# Fitting a minibinder to Pseudomonas outer membrane protein A

A protein surface that mixes acidic, basic and oily side chains poses a chemical problem: a partner must bury the oily groups without stranding charges away from water. Outer membrane protein A from Pseudomonas presents such a surface, here to a 94-residue minibinder. All structures are computer models, and all effects on binding are predicted from them rather than measured.

Target sequence: MSTPDIGKIIIAGHADQLGDPQGNMQVSRQRAQTIKTYLVGKGVPGELVEAIGEGSTRPLVKCDMQQPRARLIQCLEPNRRVEIEVRALN

Starting binder: QEIELDDEEIKSVRVEIEVKTEDGITVRFTLIYFIRNGEEYFRLIFYEDSLEKLTFKDLSNIVSNFERYYEIFLEMLRKGEEEPYFVINLEDDQ

In silico complex, binder last:
């Protein structure tokens, strides 16, 4: 195969704990799908790319949920993210 | 899944990358390289606040350039840098 040496790509969307769990799952999944669409559009075979939503189930940071909401939203910012994991061939 | 940033791999190096968009917005993301069971992996972490500031074009450019970021990362490792940091301007694709 004359394509790039990219073995597998996993795109995981994440949300913070605020809001509805089903809504968080939907947003996280949609964001991951957007990135998958970009990669496939750049020529990566779709079977190498998996887009998943994790909702709020895998936080990077824990925040005091009793602090003022504006500060809580800022504290939770690292949890609102997309992770792209690429496994190289060889 | 706690292993994404953890210590089971022989080498785990983290790089923070700042990208300046054509509109002058600074976007920061993290590149992580690690080895697991003899296989090489790298991971890009984009934070939502930065993603919301990106245009569709900017996001596409960042994703399209991830192999370039990986090569720069490998070069820094060869020079012995443990926590390299670099800035890339998207309007300048040098």
């Amino acid at each position: 195969m004359s394509t790039p040496d990219i073995g597998k790509i996993i795109i995981a969307g994440h949300a913070d704990q605020l809001g509805d769990p089903q809504g968080n799952m939907q947003v996280s999944r949609q964001r991951a799908q957007t990135i998958k669409t970009y990669l496939v559009g750049k020529g990566v075979p779709g079977e190498l790319v998996e887009a998943i939503g994790e909702g709020s189930t895998r936080p990077l940071v824990k925040c005091d949920m009793q602090q003022p909401r504006a500060r809580l939203i800022q504290c939770l910012e690292p949890n609102r993210r997309v992770e792209i994991e690429v496994r190289a061939l060889n | 899944q706690e292993i994404e940033l953890d210590d089971e791999e022989i080498k785990s190096v983290r790089v923070e990358i700042e990208v300046k968009t054509e509109d002058g917005i600074t976007v920061r993301f993290t590149l992580i390289y690690f080895i697991r069971n003899g296989e090489e992996y790298f991971r890009l972490i984009f934070y939502e606040d930065s993603l919301e500031k990106l245009t569709f074009k900017d996001l596409s450019n960042i994703v399209s350039n991830f192999e370039r970021y990986y090569e720069i990362f490998l070069e820094m490792l060869r020079k012995g840098e443990e926590e390299p940091y670099f800035v890339i301007n998207l309007e300048d694709d040098q």

Each variant is made from, and compared with, the current lead, meaning the best design so far. Residues belong to the binder unless marked as the target's.

## The second helix

Does Y70->F leave binding unchanged? No, predicted binding goes up, and this variant becomes the current lead. The starting design has no reliable placement on the target, and removing this hydroxyl from the second helix gives it one. F70 itself makes no consistent target contact, so the contacts do not explain the gain.

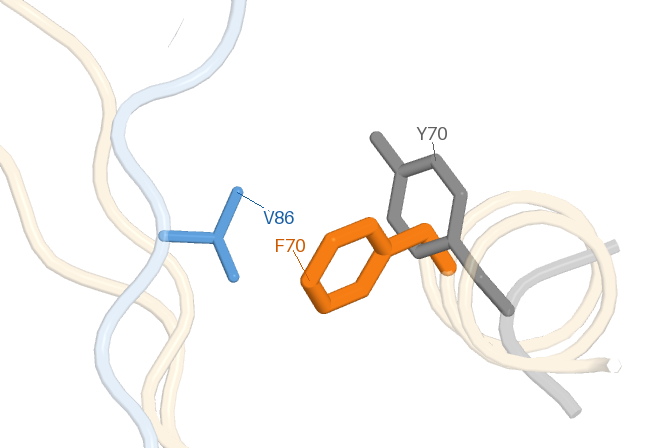
Y70->F is shown with target V86, with the old side chain gray, the new one orange and the target residue blue. Dashes in these pictures mark polar contacts in a single prediction; the text goes by what most predictions agree on, which may be fewer bonds.

Is L59->V positive, negative or null for affinity? Null, most likely, according to the prediction, so L59 stays. Leucine only grazes target I35 from the second helix, and the shorter valine loses that touch, which apparently contributes little.

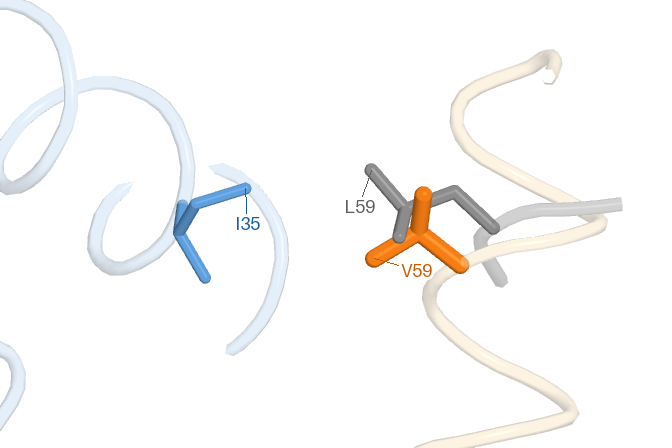
L59->V is shown with target I35.

## The pairing strand and the first helix

Is binding better after R43->I/L44->P, or not? It is predicted to be far worse, and both mutations are dropped. In the lead's third strand, R43 forms salt bridges with target E83 and E85, while L44 pairs backbone to backbone with target I84. The variant has no dependable pose. Isoleucine lacks the charge and proline lacks a backbone amide hydrogen, so either could be responsible.

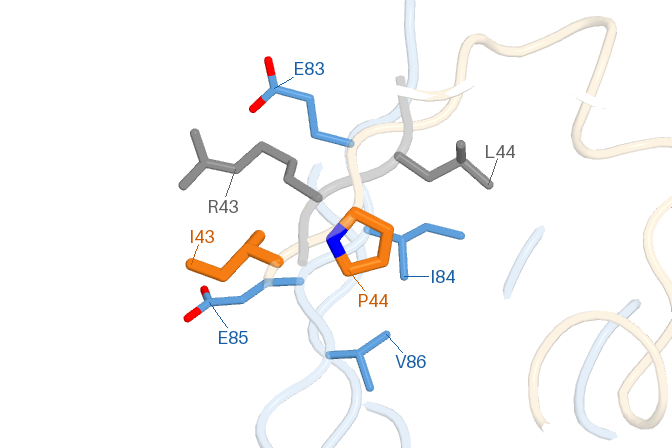
R43->I/L44->P is shown with target E83, I84, E85 and V86.

Is E40->L/L44->N enhancing, neutral or detrimental? Strongly detrimental to modelled affinity, so the lead stands. E40 and L44 make backbone hydrogen bonds with target A88 and I84, respectively, but the variant cannot be placed reliably. Asparagine is a poor strand former and may unsettle the pairing, though its effect is not isolated.

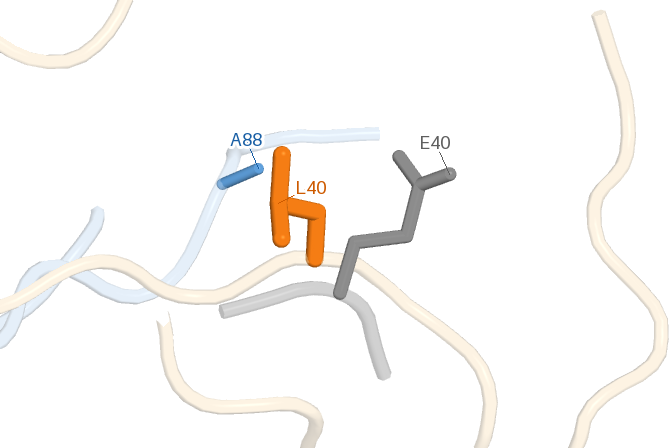
E40->L is shown with target A88, with the variant laid onto the earlier design's pose.

Is the binder worse after E48->G/L51->F? No, it is predicted to bind about the same, and the lead is kept. In the first helix, glycine preserves the backbone bond to target R80 but gives up salt bridges to target R31 and R80. F51 rests against target R31, R81 and V82, where leucine only brushes the last. This packing, with replacement salt bridges from D49 and E52, may offset the loss.

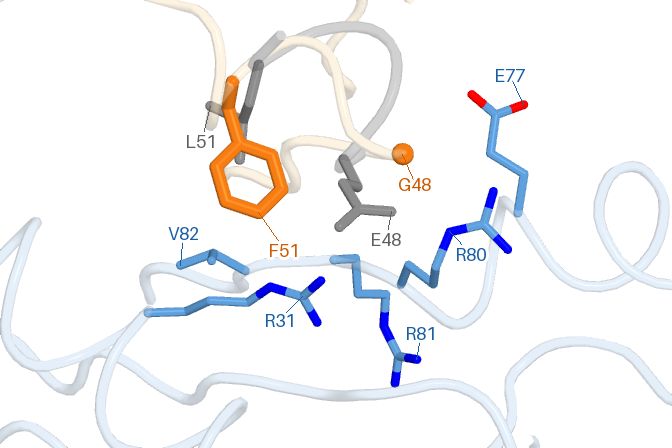
E48->G/L51->F is shown with target R31, E77, R80, R81 and V82.

In which direction does D49->N/S50->W push binding? Nowhere; the prediction stays about level, and neither first-helix mutation is retained. Asparagine still lies against target E77 and removes a close pair of negative charges, with no evident net benefit. Neither serine nor tryptophan at position 50 holds a target contact.

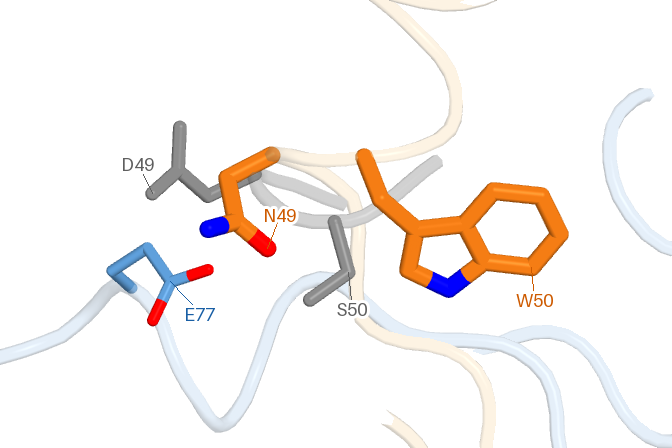
D49->N/S50->W is shown with target E77.

Does F42->A/R43->K leave binding unchanged? Yes, essentially unchanged in the model, so the lead remains. Alanine loses the packing against target A88 but keeps the strand's backbone bond to target V86. Lysine retains the salt bridge to target E83, though not to target E85. Backbone pairing and a positive charge may be enough here.

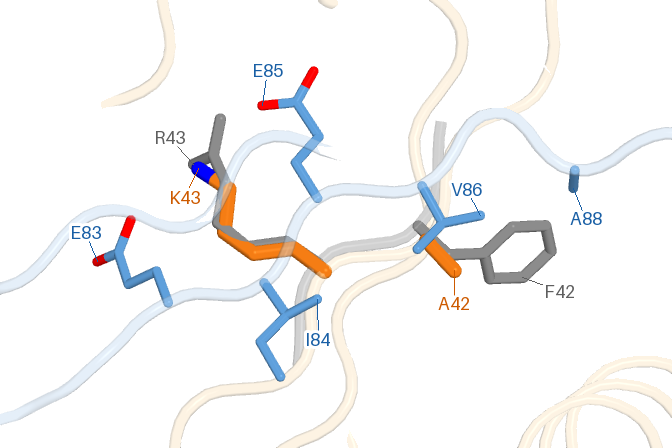
F42->A/R43->K is shown with target E83, I84, E85, V86 and A88.

How does D6->E/Y41->R rate for affinity: positive, negative or null? Negative, the prediction suggests, and the pair is discarded. Loop position 6 has no lasting target contact either way. On the strand, Y41 lies across target E85 and R87. Arginine bridges to the glutamate but brings positive charge close to target R87, which loses its salt bridge with binder E39. Repulsion is a plausible cause.

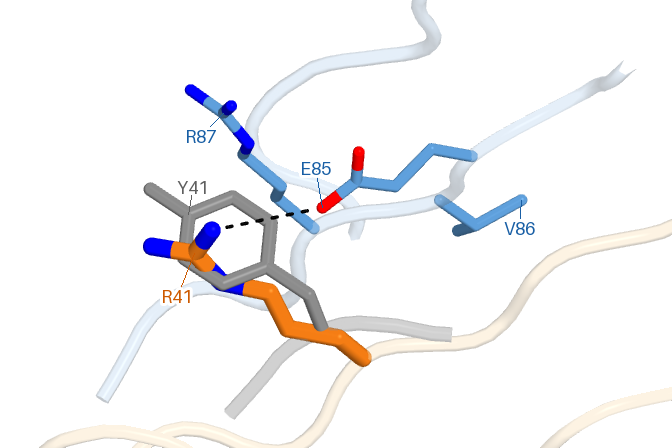
Y41->R is shown with target E85, V86 and R87.

## Where helix meets helix

Is binding better after K57->E/L59->I, or not? Far better in the prediction, and this becomes the current lead. In the second helix, E57 settles against target Y38, whereas lysine has no regular partner, and I59 packs against target I35, which leucine only skims. F56 and V63 also gain contacts with target I35 and I84, respectively. The helix seems to seat more snugly, though the credit cannot be divided between the mutations.

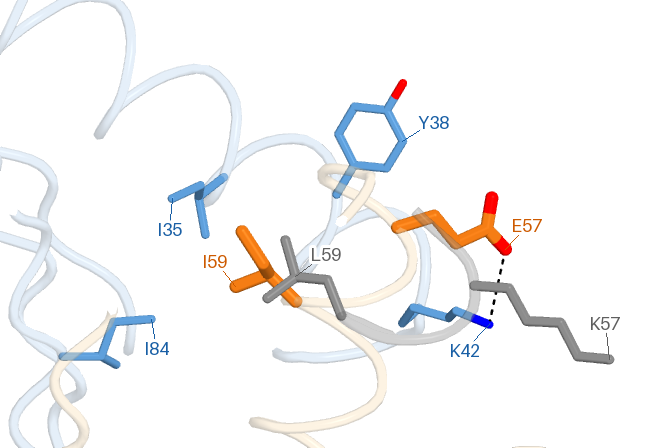
K57->E/L59->I is shown with target I35, Y38, K42 and I84.

Does E57->Y count as enhancing, neutral or detrimental? Detrimental, with a large fall in computed affinity, so E57 stays. Tyrosine loses the contact with target Y38 and finds no stable substitute. This single mutation shows that the position matters, perhaps because glutamate both fits against that ring and complements the charge of nearby target K42.

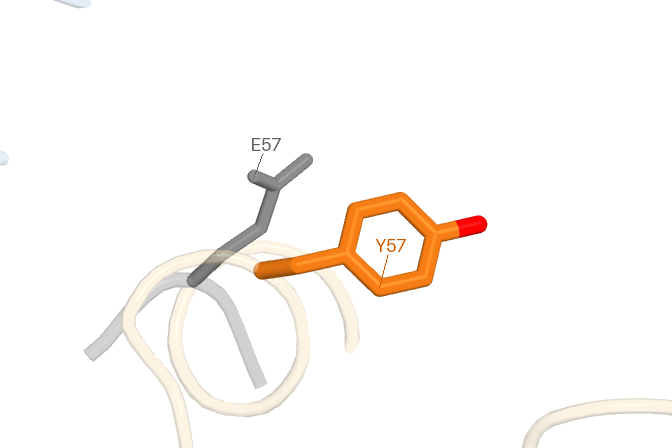
E57->Y is shown with the old binder laid onto the new pose and no target residue close enough to draw.

Is the binder worse after F42->T/S64->L? No, it is predicted to bind better, and both mutations are carried forward. Threonine keeps the strand's backbone bond to target V86. On the helix, serine scarcely reaches target L39 and K42, while leucine nestles against both, and binder S60 gains packing against that lysine. Covering these hydrocarbon surfaces probably helps, although threonine may contribute too.

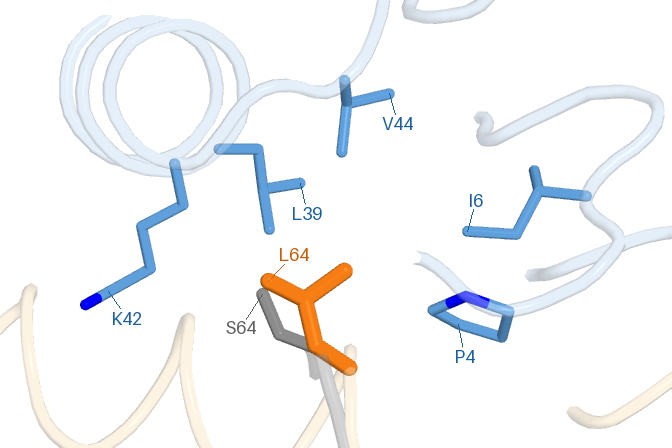
S64->L is shown with target P4, I6, L39, K42 and V44.

Which way does S60->T/F66->Q push binding? Upward in the model, making this the current lead. T60 meets target Y38, L39 and K42, just as serine does. Q66 has less contact with target V86 than phenylalanine, and N61 loses its hydrogen bond to target K42. Threonine's extra methyl may improve the fit, but the contacts offer no clear explanation.

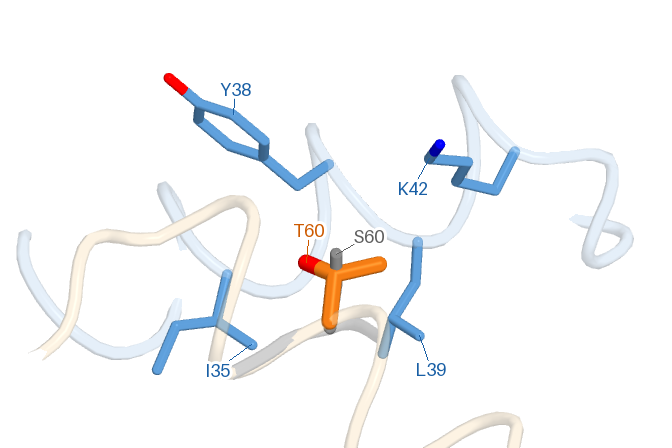
S60->T is shown with target I35, Y38, L39 and K42.

Does N61->K/N65->D leave binding unchanged? No, predicted binding goes down, and both helix asparagines stay. N61 lightly touches target K42, while K61 does not, possibly because the lysines repel each other. Position 65 has no persistent target contact before or after, so the cause is uncertain.

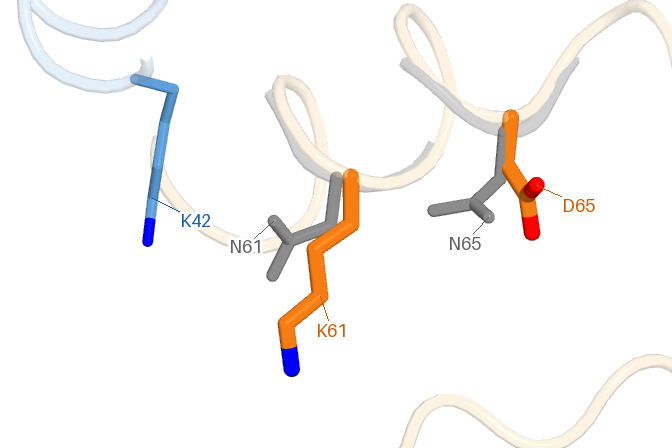
N61->K/N65->D is shown with target K42.

## The strands and their flanks

Is E40->I/E67->K positive, negative or null for affinity? Strongly negative by prediction, so neither is kept. I40 preserves the backbone bond to target A88 and adds packing against target L89. In the second helix, K67 brushes target D5, L89 and N90, where glutamate has no steady partner. These contacts do not explain the drop, though losing two acids may disturb the binder's charge balance.

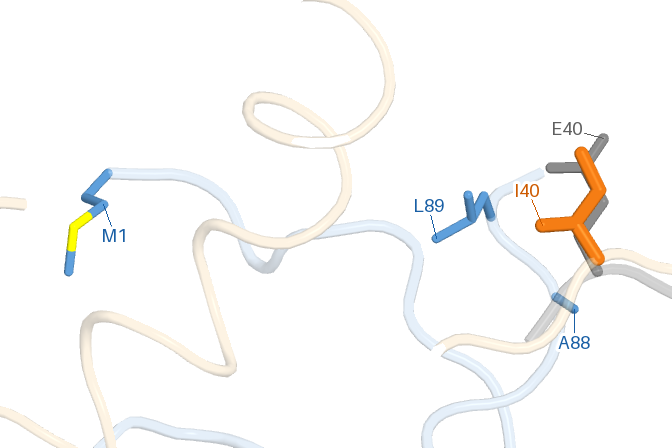
E40->I is shown with target M1, A88 and L89.

Is binding better after F34->M/L51->S, or not? It is computed to be much worse, and the lead holds. F34, in the second strand, leans on target E85, and L51 in this lead packs against target R31, R81 and V82. Neither replacement maintains those contacts. A new salt bridge from D49 to target R80 apparently cannot make up for the lost packing.

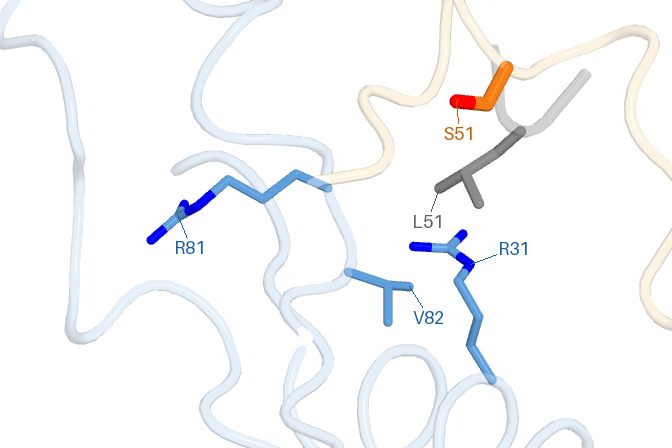
L51->S is shown with target R31, R81 and V82.

Is the effect of F46->S/E67->K enhancing, neutral or detrimental? Sharply detrimental to predicted affinity, and the variant is set aside. Serine keeps the strand's backbone bond to target V82 but loses the ring's contact with target I84, and Y47 and L51 also lose packing. K67 gains only a glancing contact with target A88. Losing the ring is a plausible cause, but both variants carrying K67 fare badly, so the lysine may share the blame.

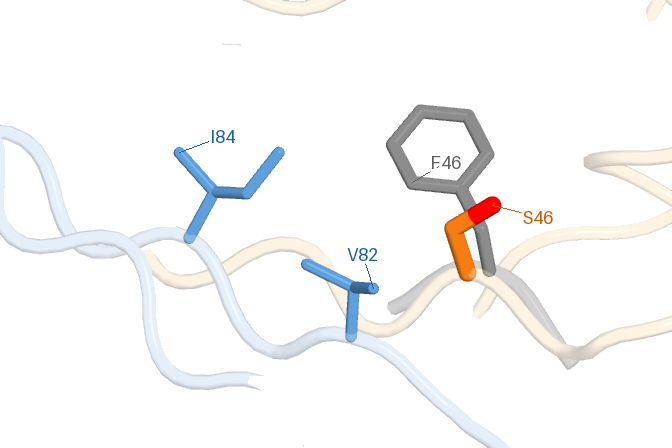
F46->S is shown with target V82 and I84.

## The whole interface

The best design carries F42->T/K57->E/L59->I/S60->T/S64->L/F66->Q/Y70->F. It is predicted to bind far better than the start, with a confidently modelled interface.

Final binder: QEIELDDEEIKSVRVEIEVKTEDGITVRFTLIYFIRNGEEYTRLIFYEDSLEKLTFEDITNIVLNQERYFEIFLEMLRKGEEEPYFVINLEDDQ

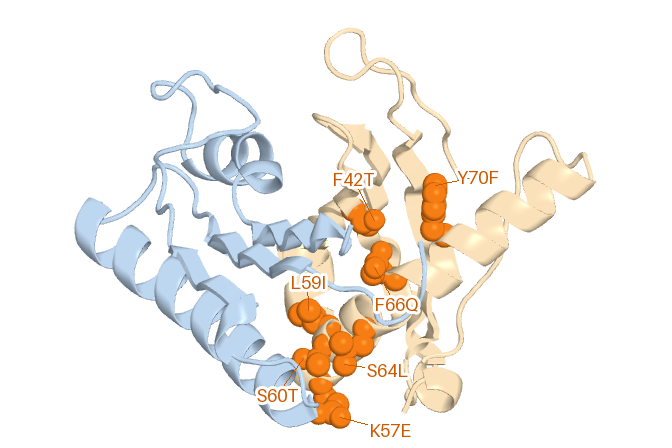
The final complex shows the target in pale blue and the binder in pale orange, with side chains that differ from the start as orange spheres.

The predictions favor a binder that extends the target's sheet and covers the neighboring helix. The backbones of E40, T42, L44, F46 and E48 pair with target A88, V86, I84, V82 and R80, respectively. Position 42 tolerates several side chains. Complementary charges line this pairing: E39 meets target R87, R43 meets target E85, and E48 meets target R31. Large aromatic or aliphatic side chains at 34, 41, 46 and 51 supply packing.

Along the second helix, the models favor hydrophobic F56, I59, V63 and L64, together with compact T60, over target I35, Y38, L39 and the stem of target K42. They also favor glutamate at 57, which in the final design touches target Y38 and forms a salt bridge with target K42.

The clearest thing to avoid is tyrosine at 57. With less certainty, because the mutations come in pairs, the predictions also disfavor proline or asparagine at 44, serine at 46 or 51, and positive charge at 41, 61 or 67.